# Antibody Fv variants against the PTS system cellobiose-specific IIB component

The target is the PTS system cellobiose-specific IIB component from Bacilli.

Target sequence: MSEMNIMLVCSAGMSTSMLVSAMKKEIKNMELEANVFAKPSTEAIEYAETEEVSVLLLGPQVKFMESRFKESLEGKNIPIAVIDSRNYGTMNGKKVLQQALDLANK

Starting Fv, with the heavy chain (HC) and light chain (LC) each numbered sequentially: VH: EVQLVQSGAEVKKPGESLKISCKGSGYSFAFTYLGWVRQMPGKGLEWMGIISPLYSKIRYSPSFQGQVTISADKSITTAYLQWSSLKASDTAMYYCARDSKTYGLAYWGQGTLVTVSS VL: DIVMTQTPLSSPVTLGQPASISCRSSQSLLDSNGNNYLSWLQQRPGQPPRLLIYDASNRFSGVPDRFSGSGAGTDFTLKISRVEAEDVGVYYCMQLLQYPRTFGGGTKVEIK

Structure prediction before any mutation:
Amino acid sequence: MSEMNIMLVCSAGMSTSMLVSAMKKEIKNMELEANVFAKPSTEAIEYAETEEVSVLLLGPQVKFMESRFKESLEGKNIPIAVIDSRNYGTMNGKKVLQQALDLANK
Amino acid sequence: EVQLVQSGAEVKKPGESLKISCKGSGYSFAFTYLGWVRQMPGKGLEWMGIISPLYSKIRYSPSFQGQVTISADKSITTAYLQWSSLKASDTAMYYCARDSKTYGLAYWGQGTLVTVSS
Amino acid sequence: DIVMTQTPLSSPVTLGQPASISCRSSQSLLDSNGNNYLSWLQQRPGQPPRLLIYDASNRFSGVPDRFSGSGAGTDFTLKISRVEAEDVGVYYCMQLLQYPRTFGGGTKVEIK
């Protein structure tokens, strides 16, 4: 069975690791069939072109790349949005996860 | 609380069609897998298949591939098991169960008894 | 497909005495993360199955501590330390390592 794959895109790997961990805890609590991971912005487009990605969330510090991601991945039918900056800054795994789920279930 | 409520018992004749349902509540139906299990009278449990409701991705047990159809309507949080032409050997109890990576089959429906006889 | 073999087929037990049920898989249920994908289910007469043990040894919520699971790889055991009247039923092991999911043939526990 294929899981829902949530990719977070960041400018630095270290800054999102706590958010990924918080989201993983919430995925486990809700018993969701989902996986979350982070990729640096320099690797994210290539990864999404070659691997299964269900939802792509951009960190606020790479918000300026939103148009590039949408254009480069146009044929992939991957919902792309920027993480709410307040939820990113507070490492709110529950709310960032909910943003991803809402985006996937459109 | 997690609940799986199945449709009521059915008495059918060979060759008739049937669609039974399993309505989930109290959890994220679209993002959680749901499986179907058969138990023939006096026999053990048999795994029939599983569905991911979000995109309707289905995996069948080889023994049931082509014999039944599993489907889901995530807008009403309901999964279905259906036959196009019932056989007497389809007489059984059918359970739906939530299949999670963390706990496996922790939540079960009450079962739907299907009786197929001339 | 992974074949699950349970013994015994029937386990009559005196009330208050222990019961032990064995389950063997045709291949290891251990994944790369060290988890054993083995569950134990209880089916009381006239009821749906109920989860007792997940990951070979973890009791599910609400399961009495007289139930314990042990084993790894291909050999697993469910123990009931002191059988009570409510423990009558059929017990199944189930592997969740791969599809199709497969069950053991069941072990009937009854009071003699």

All structures and binding outcomes here are computed, with no measured affinities behind them.

1. The predicted outcome of swapping HC phenylalanine 31 to histidine is a large loss of binding. In CDR-H1, Phe31 rests against target Met4, Leu101 and Asn105, and its backbone hydrogen-bonds to that of target Glu33. The histidine variant cannot be placed reliably on the target, so its contacts are unknown. A smaller, more polar ring probably suits this largely hydrophobic patch poorly. The starting Fv remains the template, the best design so far and the base for the next round.

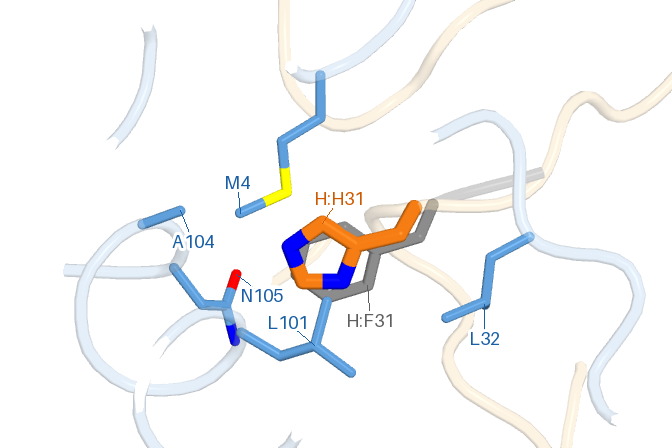
HC phenylalanine 31 (gray) to histidine (orange), with target Met4, Leu32, Leu101, Ala104 and Asn105 in blue. These views use one predicted model apiece and draw its polar contacts as dashes; a bond that most other predictions lack is treated as absent in the text.

2. When introduced into the template, HC lysine 57 to tyrosine severely impairs predicted binding. Lys57, in CDR-H2, only grazes target Met1 and Ser2, and the variant yields no trustworthy model of the complex. Such light contacts do not explain so large a loss. The swap is dropped.

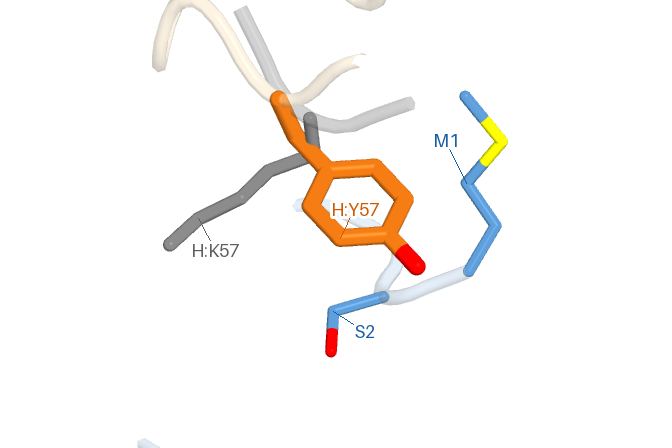
HC lysine 57 to tyrosine, with target Met1 and Ser2.

3. HC arginine 59 to threonine is roughly neutral for modelled binding. Either side chain at this CDR-H2 position just brushes target Met1, so the length and charge of arginine appear to add little. The template keeps Arg59.

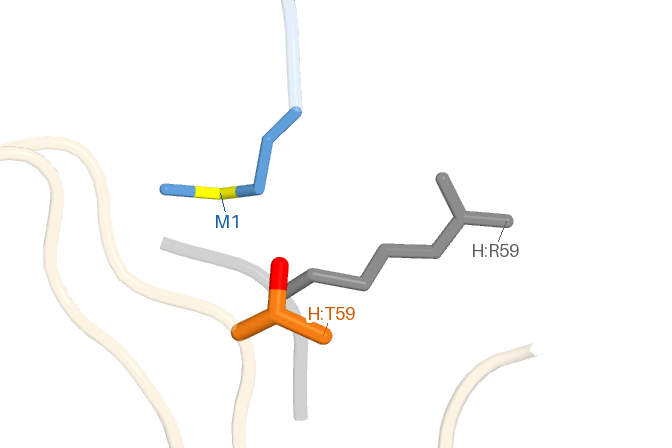
HC arginine 59 to threonine, with target Met1.

4. The outcome of HC tyrosine 55 to phenylalanine is a predicted gain in binding. Tyr55, in CDR-H2, makes only glancing contact with target Ser54 and Ala104, whereas Phe55 lies against target Ser2, Glu3 and Met4, where the N-terminal loop runs into a strand. Without a hydroxyl that needs water or a hydrogen-bond partner, the ring may settle more easily on this surface. This variant becomes the template.

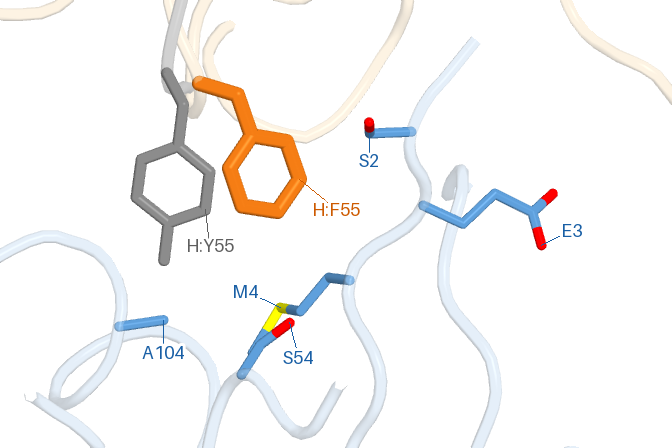
HC tyrosine 55 to phenylalanine, with target Ser2, Glu3, Met4, Ser54 and Ala104.

5. In the new template, HC lysine 101 to serine has no real effect on computed binding. Lys101, in CDR-H3, forms a salt bridge with target Glu3 and a backbone hydrogen bond to target Glu33. Serine keeps the backbone bond and trades the salt bridge for a side-chain hydrogen bond to Glu33, plausibly an even exchange. The swap is not kept.

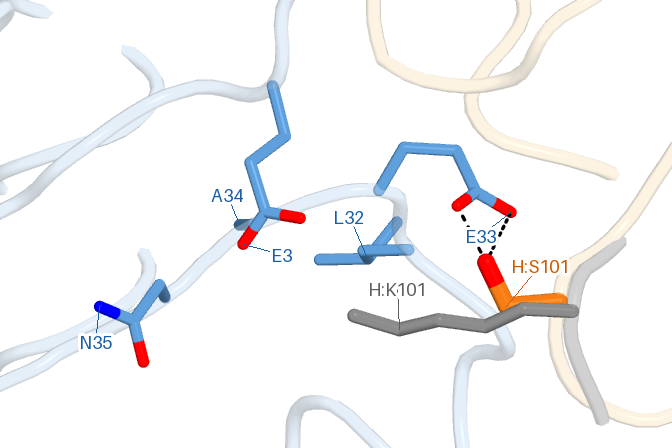
HC lysine 101 to serine, with target Glu3 and Leu32 through Asn35.

6. HC serine 100 to alanine is predicted to be unfavorable for binding. The Ser100 hydroxyl in CDR-H3 hydrogen-bonds to target Glu31, while alanine scarcely reaches target Glu31 and Glu33. The likely cost is a lost contact with this acidic loop and nothing to replace it. The template is unchanged.

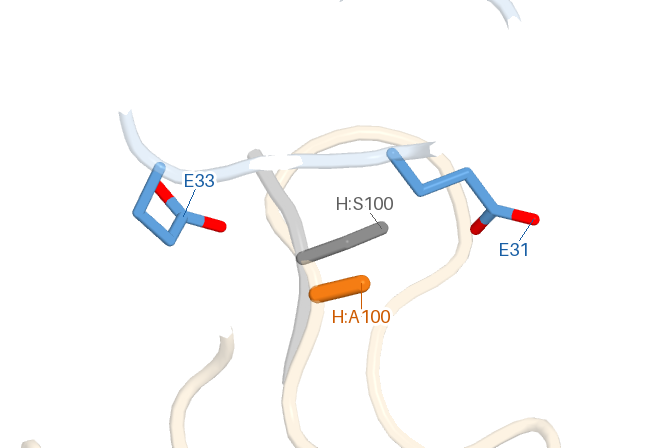
HC serine 100 to alanine, with target Glu31 and Glu33.

7. The computed outcome of HC alanine 30 to histidine is a loss of binding. In CDR-H1, histidine presses against target Asn105, which alanine only skims. However, HC Phe31 loses its packing with Asn105, and HC Lys74 in the framework loses its hydrogen bond to it. The hydrogen bond to target Glu31 also passes from HC Ser100 to HC Tyr107. The larger side chain seems to gain its contact at the expense of more useful ones, and Ala30 stays.

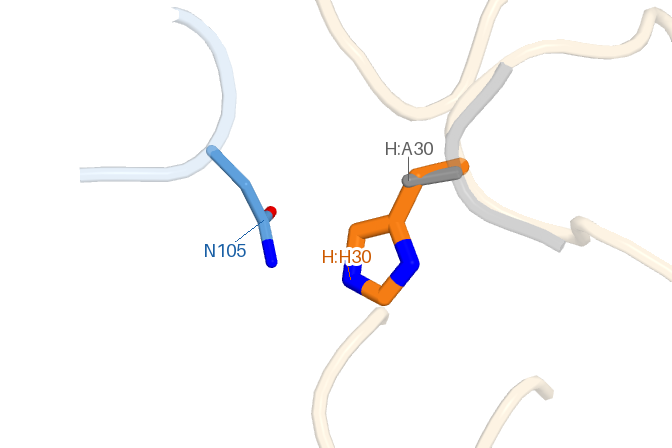
HC alanine 30 to histidine, with target Asn105.

8. Introducing HC tyrosine 103 to lysine leaves predicted binding about the same. Both residues lie against target Glu31 from CDR-H3. Lysine adds a salt bridge to it, and HC Thr32 gains contact with target Leu32. The cost of desolvating the charges may cancel the benefit of pairing them. The template keeps Tyr103.

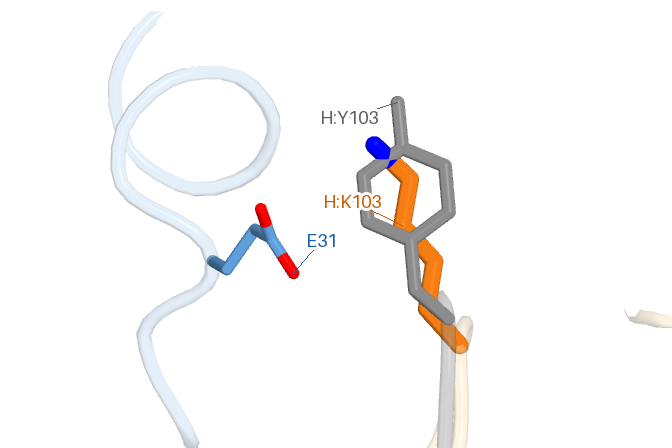
HC tyrosine 103 to lysine, with target Glu31.

9. HC serine 28 to leucine is favorable for modelled binding. Ser28, in CDR-H1, hardly meets target Met30 and Leu32, which lie where a helix gives way to a loop. Leucine packs against both, and its longer, nonpolar side chain probably covers hydrophobic surface that serine leaves open. Leu28 joins HC Phe55 in the template.

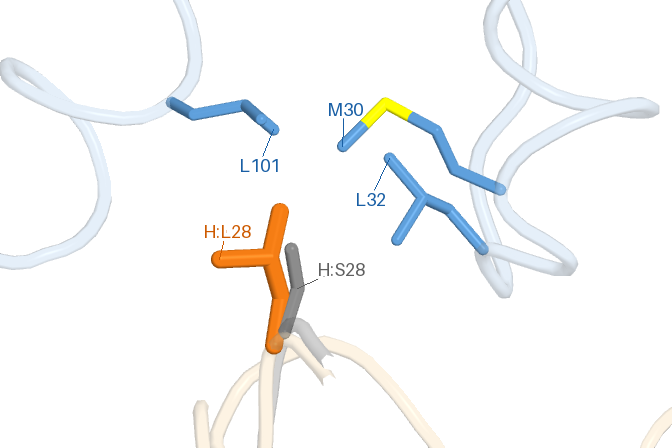
HC serine 28 to leucine, with target Met30, Leu32 and Leu101.

10. The outcome of HC lysine 101 to serine, now on the template with HC Leu28, is no real change in predicted binding. Lysine's salt bridge to target Glu3 and packing against target Glu33 give way to a side-chain hydrogen bond to Glu33, while the backbone bond persists. As in round 5, the trade looks balanced, and the template is unchanged.

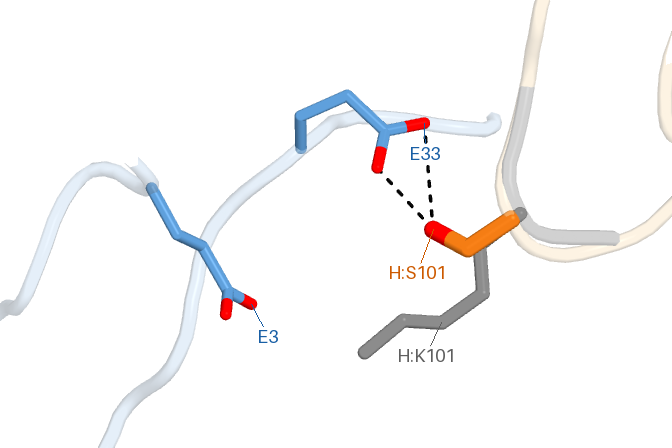
HC lysine 101 to serine, with target Glu3 and Glu33.

11. When placed in the template, HC serine 100 to asparagine has little effect on computed binding. Serine both touches and hydrogen-bonds to target Glu31, whereas asparagine bonds to target Glu33. Unlike alanine, it supplies a replacement contact on the acidic loop, which may be why it is tolerated. It is not carried forward.

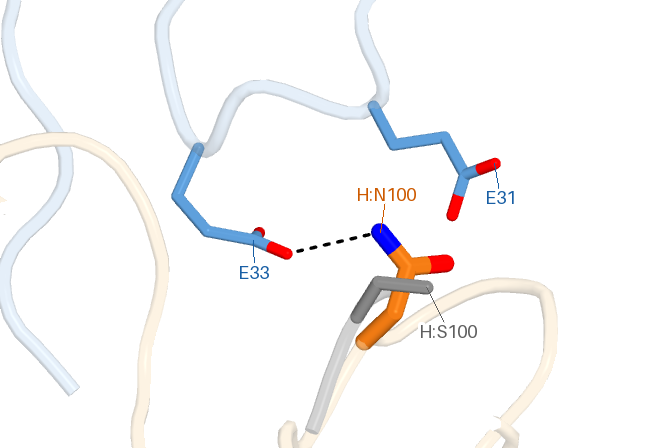
HC serine 100 to asparagine, with target Glu31 and Glu33.

12. LC leucine 96 to aspartate is expected to be neutral for binding. Neither residue at this CDR-L3 position makes lasting contact with the target, which fits the result. Elsewhere, HC Tyr107 takes over from HC Ser100 in hydrogen-bonding to target Glu31. The template keeps LC Leu96.

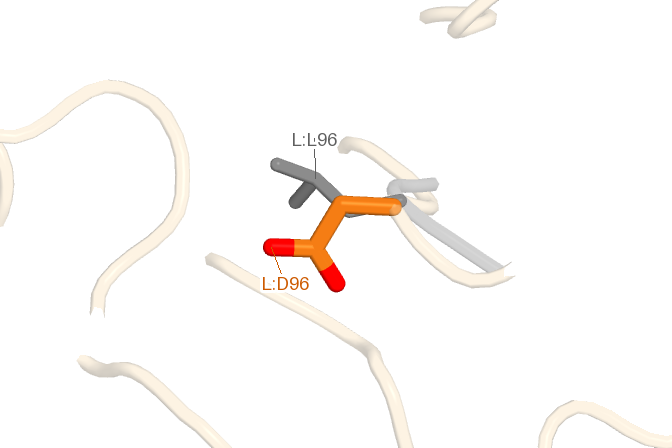
LC leucine 96 to aspartate, with no target residue near enough to show.

13. The modelled outcome of LC tyrosine 99 to isoleucine is essentially unchanged binding. Both side chains reach from CDR-L3 to lie against target Met1, and in the variant HC Arg59 also closes in on it. Nonpolar bulk appears sufficient here, with or without a ring. LC Tyr99 stays.

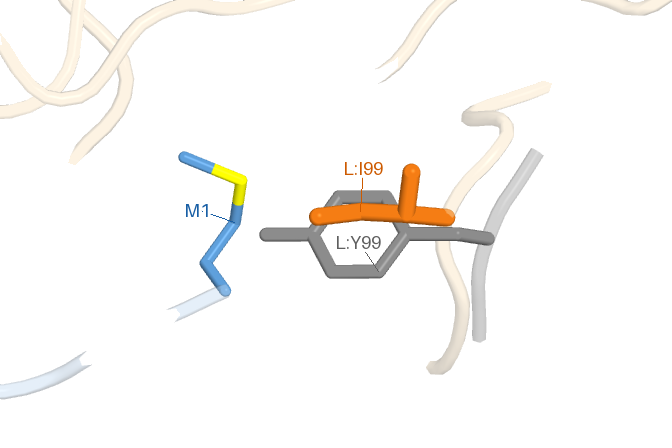
LC tyrosine 99 to isoleucine, with target Met1.

14. When introduced into the template, HC phenylalanine 31 to tyrosine impairs predicted binding. Tyrosine retains the contacts with target Met4, Leu101 and Asn105 and the backbone pairing with target Glu33, and it adds a hydrogen bond to the Leu101 backbone. These contacts alone do not explain the loss. Together with round 1, the result suggests that the patch disfavors polar rings, perhaps because burying a polar group costs more than a new bond repays. Phe31 is retained.

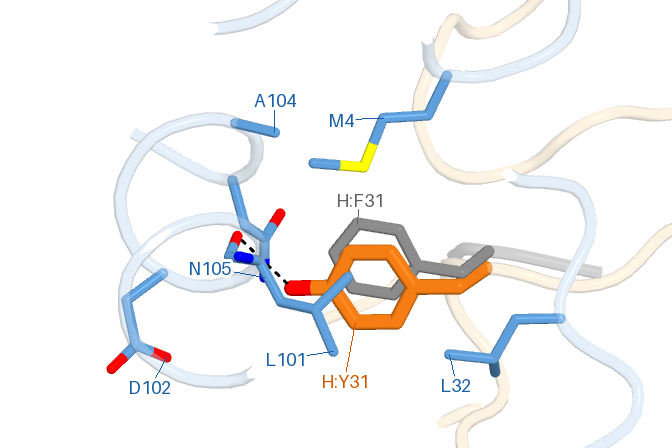
HC phenylalanine 31 to tyrosine, with target residues including Met4, Leu101 and Asn105.

15. HC tyrosine 33 to histidine is about neutral for computed binding. In CDR-H1, both rings sit against target Met1 and Glu33 and hydrogen-bond to the backbone of target Ser2. Histidine thus seems able to fill both the packing and the polar role. The template keeps Tyr33.

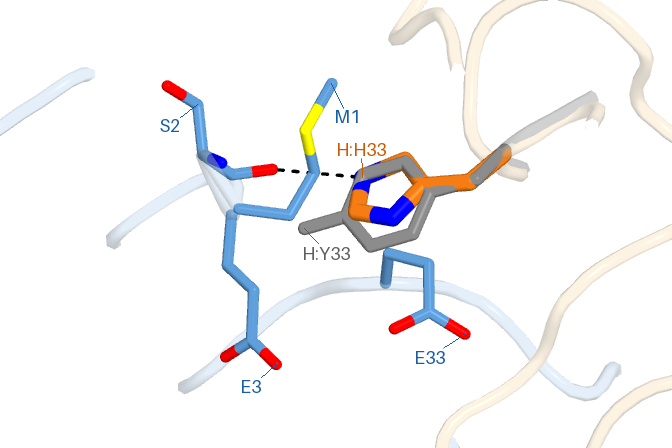
HC tyrosine 33 to histidine, with target Met1, Ser2, Glu3 and Glu33.

16. The joint outcome of HC serine 100 to histidine and HC lysine 101 to serine is a predicted gain in binding. His100 lies against target Glu31 without the hydrogen bond that serine makes there. Ser101 again gives up the salt bridge to target Glu3 and the packing with target Glu33, and bonds to Glu33 through both backbone and side chain. Ser101 alone is neutral on this template in round 10, which points to histidine, perhaps through the broader surface of its ring. Histidine is not tested alone, however, and may need the smaller neighbor. Both swaps are kept.

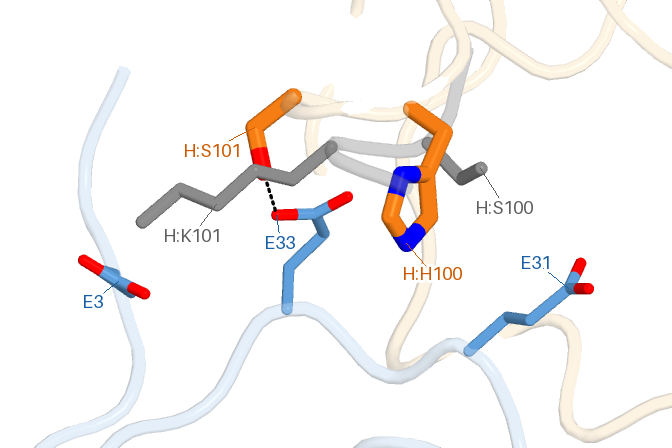
HC serine 100 to histidine and HC lysine 101 to serine, with target Glu3, Glu31 and Glu33.

The best design overall comes from round 16 and differs from the start by HC Leu28, Phe55, His100 and Ser101. It is predicted to bind far better than the starting Fv, with moderate confidence in the modelled interface.

Final sequence: VH: EVQLVQSGAEVKKPGESLKISCKGSGYLFAFTYLGWVRQMPGKGLEWMGIISPLFSKIRYSPSFQGQVTISADKSITTAYLQWSSLKASDTAMYYCARDHSTYGLAYWGQGTLVTVSS VL: DIVMTQTPLSSPVTLGQPASISCRSSQSLLDSNGNNYLSWLQQRPGQPPRLLIYDASNRFSGVPDRFSGSGAGTDFTLKISRVEAEDVGVYYCMQLLQYPRTFGGGTKVEIK

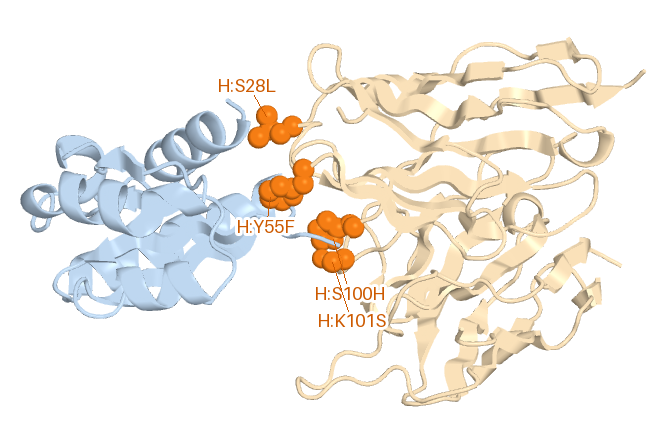
The whole final complex, with the target pale blue, the binder pale orange and the side chains that differ from the start as orange spheres.

Against this target, the predictions favor an interface carried mostly by the heavy chain, with nonpolar side chains over the target's methionines and leucines. Phenylalanine is preferred at HC 31, facing target Met4, Leu101 and Asn105, and at HC 55, facing target Ser2 to Met4. Leucine at HC 28 covers target Met30 and Leu32. The surroundings of target Met1 are more forgiving: HC 33 accepts tyrosine or histidine, and LC 99 tyrosine or isoleucine. HC Ile50 also contacts Met1, and HC Leu54 and Lys74 contact target Asn105, though none of these is varied.

At the acidic loop holding target Glu31 and Glu33, the favored combination is HC His100 with Ser101, beside the salt bridge from HC Arg98 to Glu31. Lysine salt bridges from HC 101 or 103 bring no clear predicted advantage. The models disfavor polar rings at HC 31, histidine at HC 30, tyrosine at HC 57, and trimming HC 100 to alanine.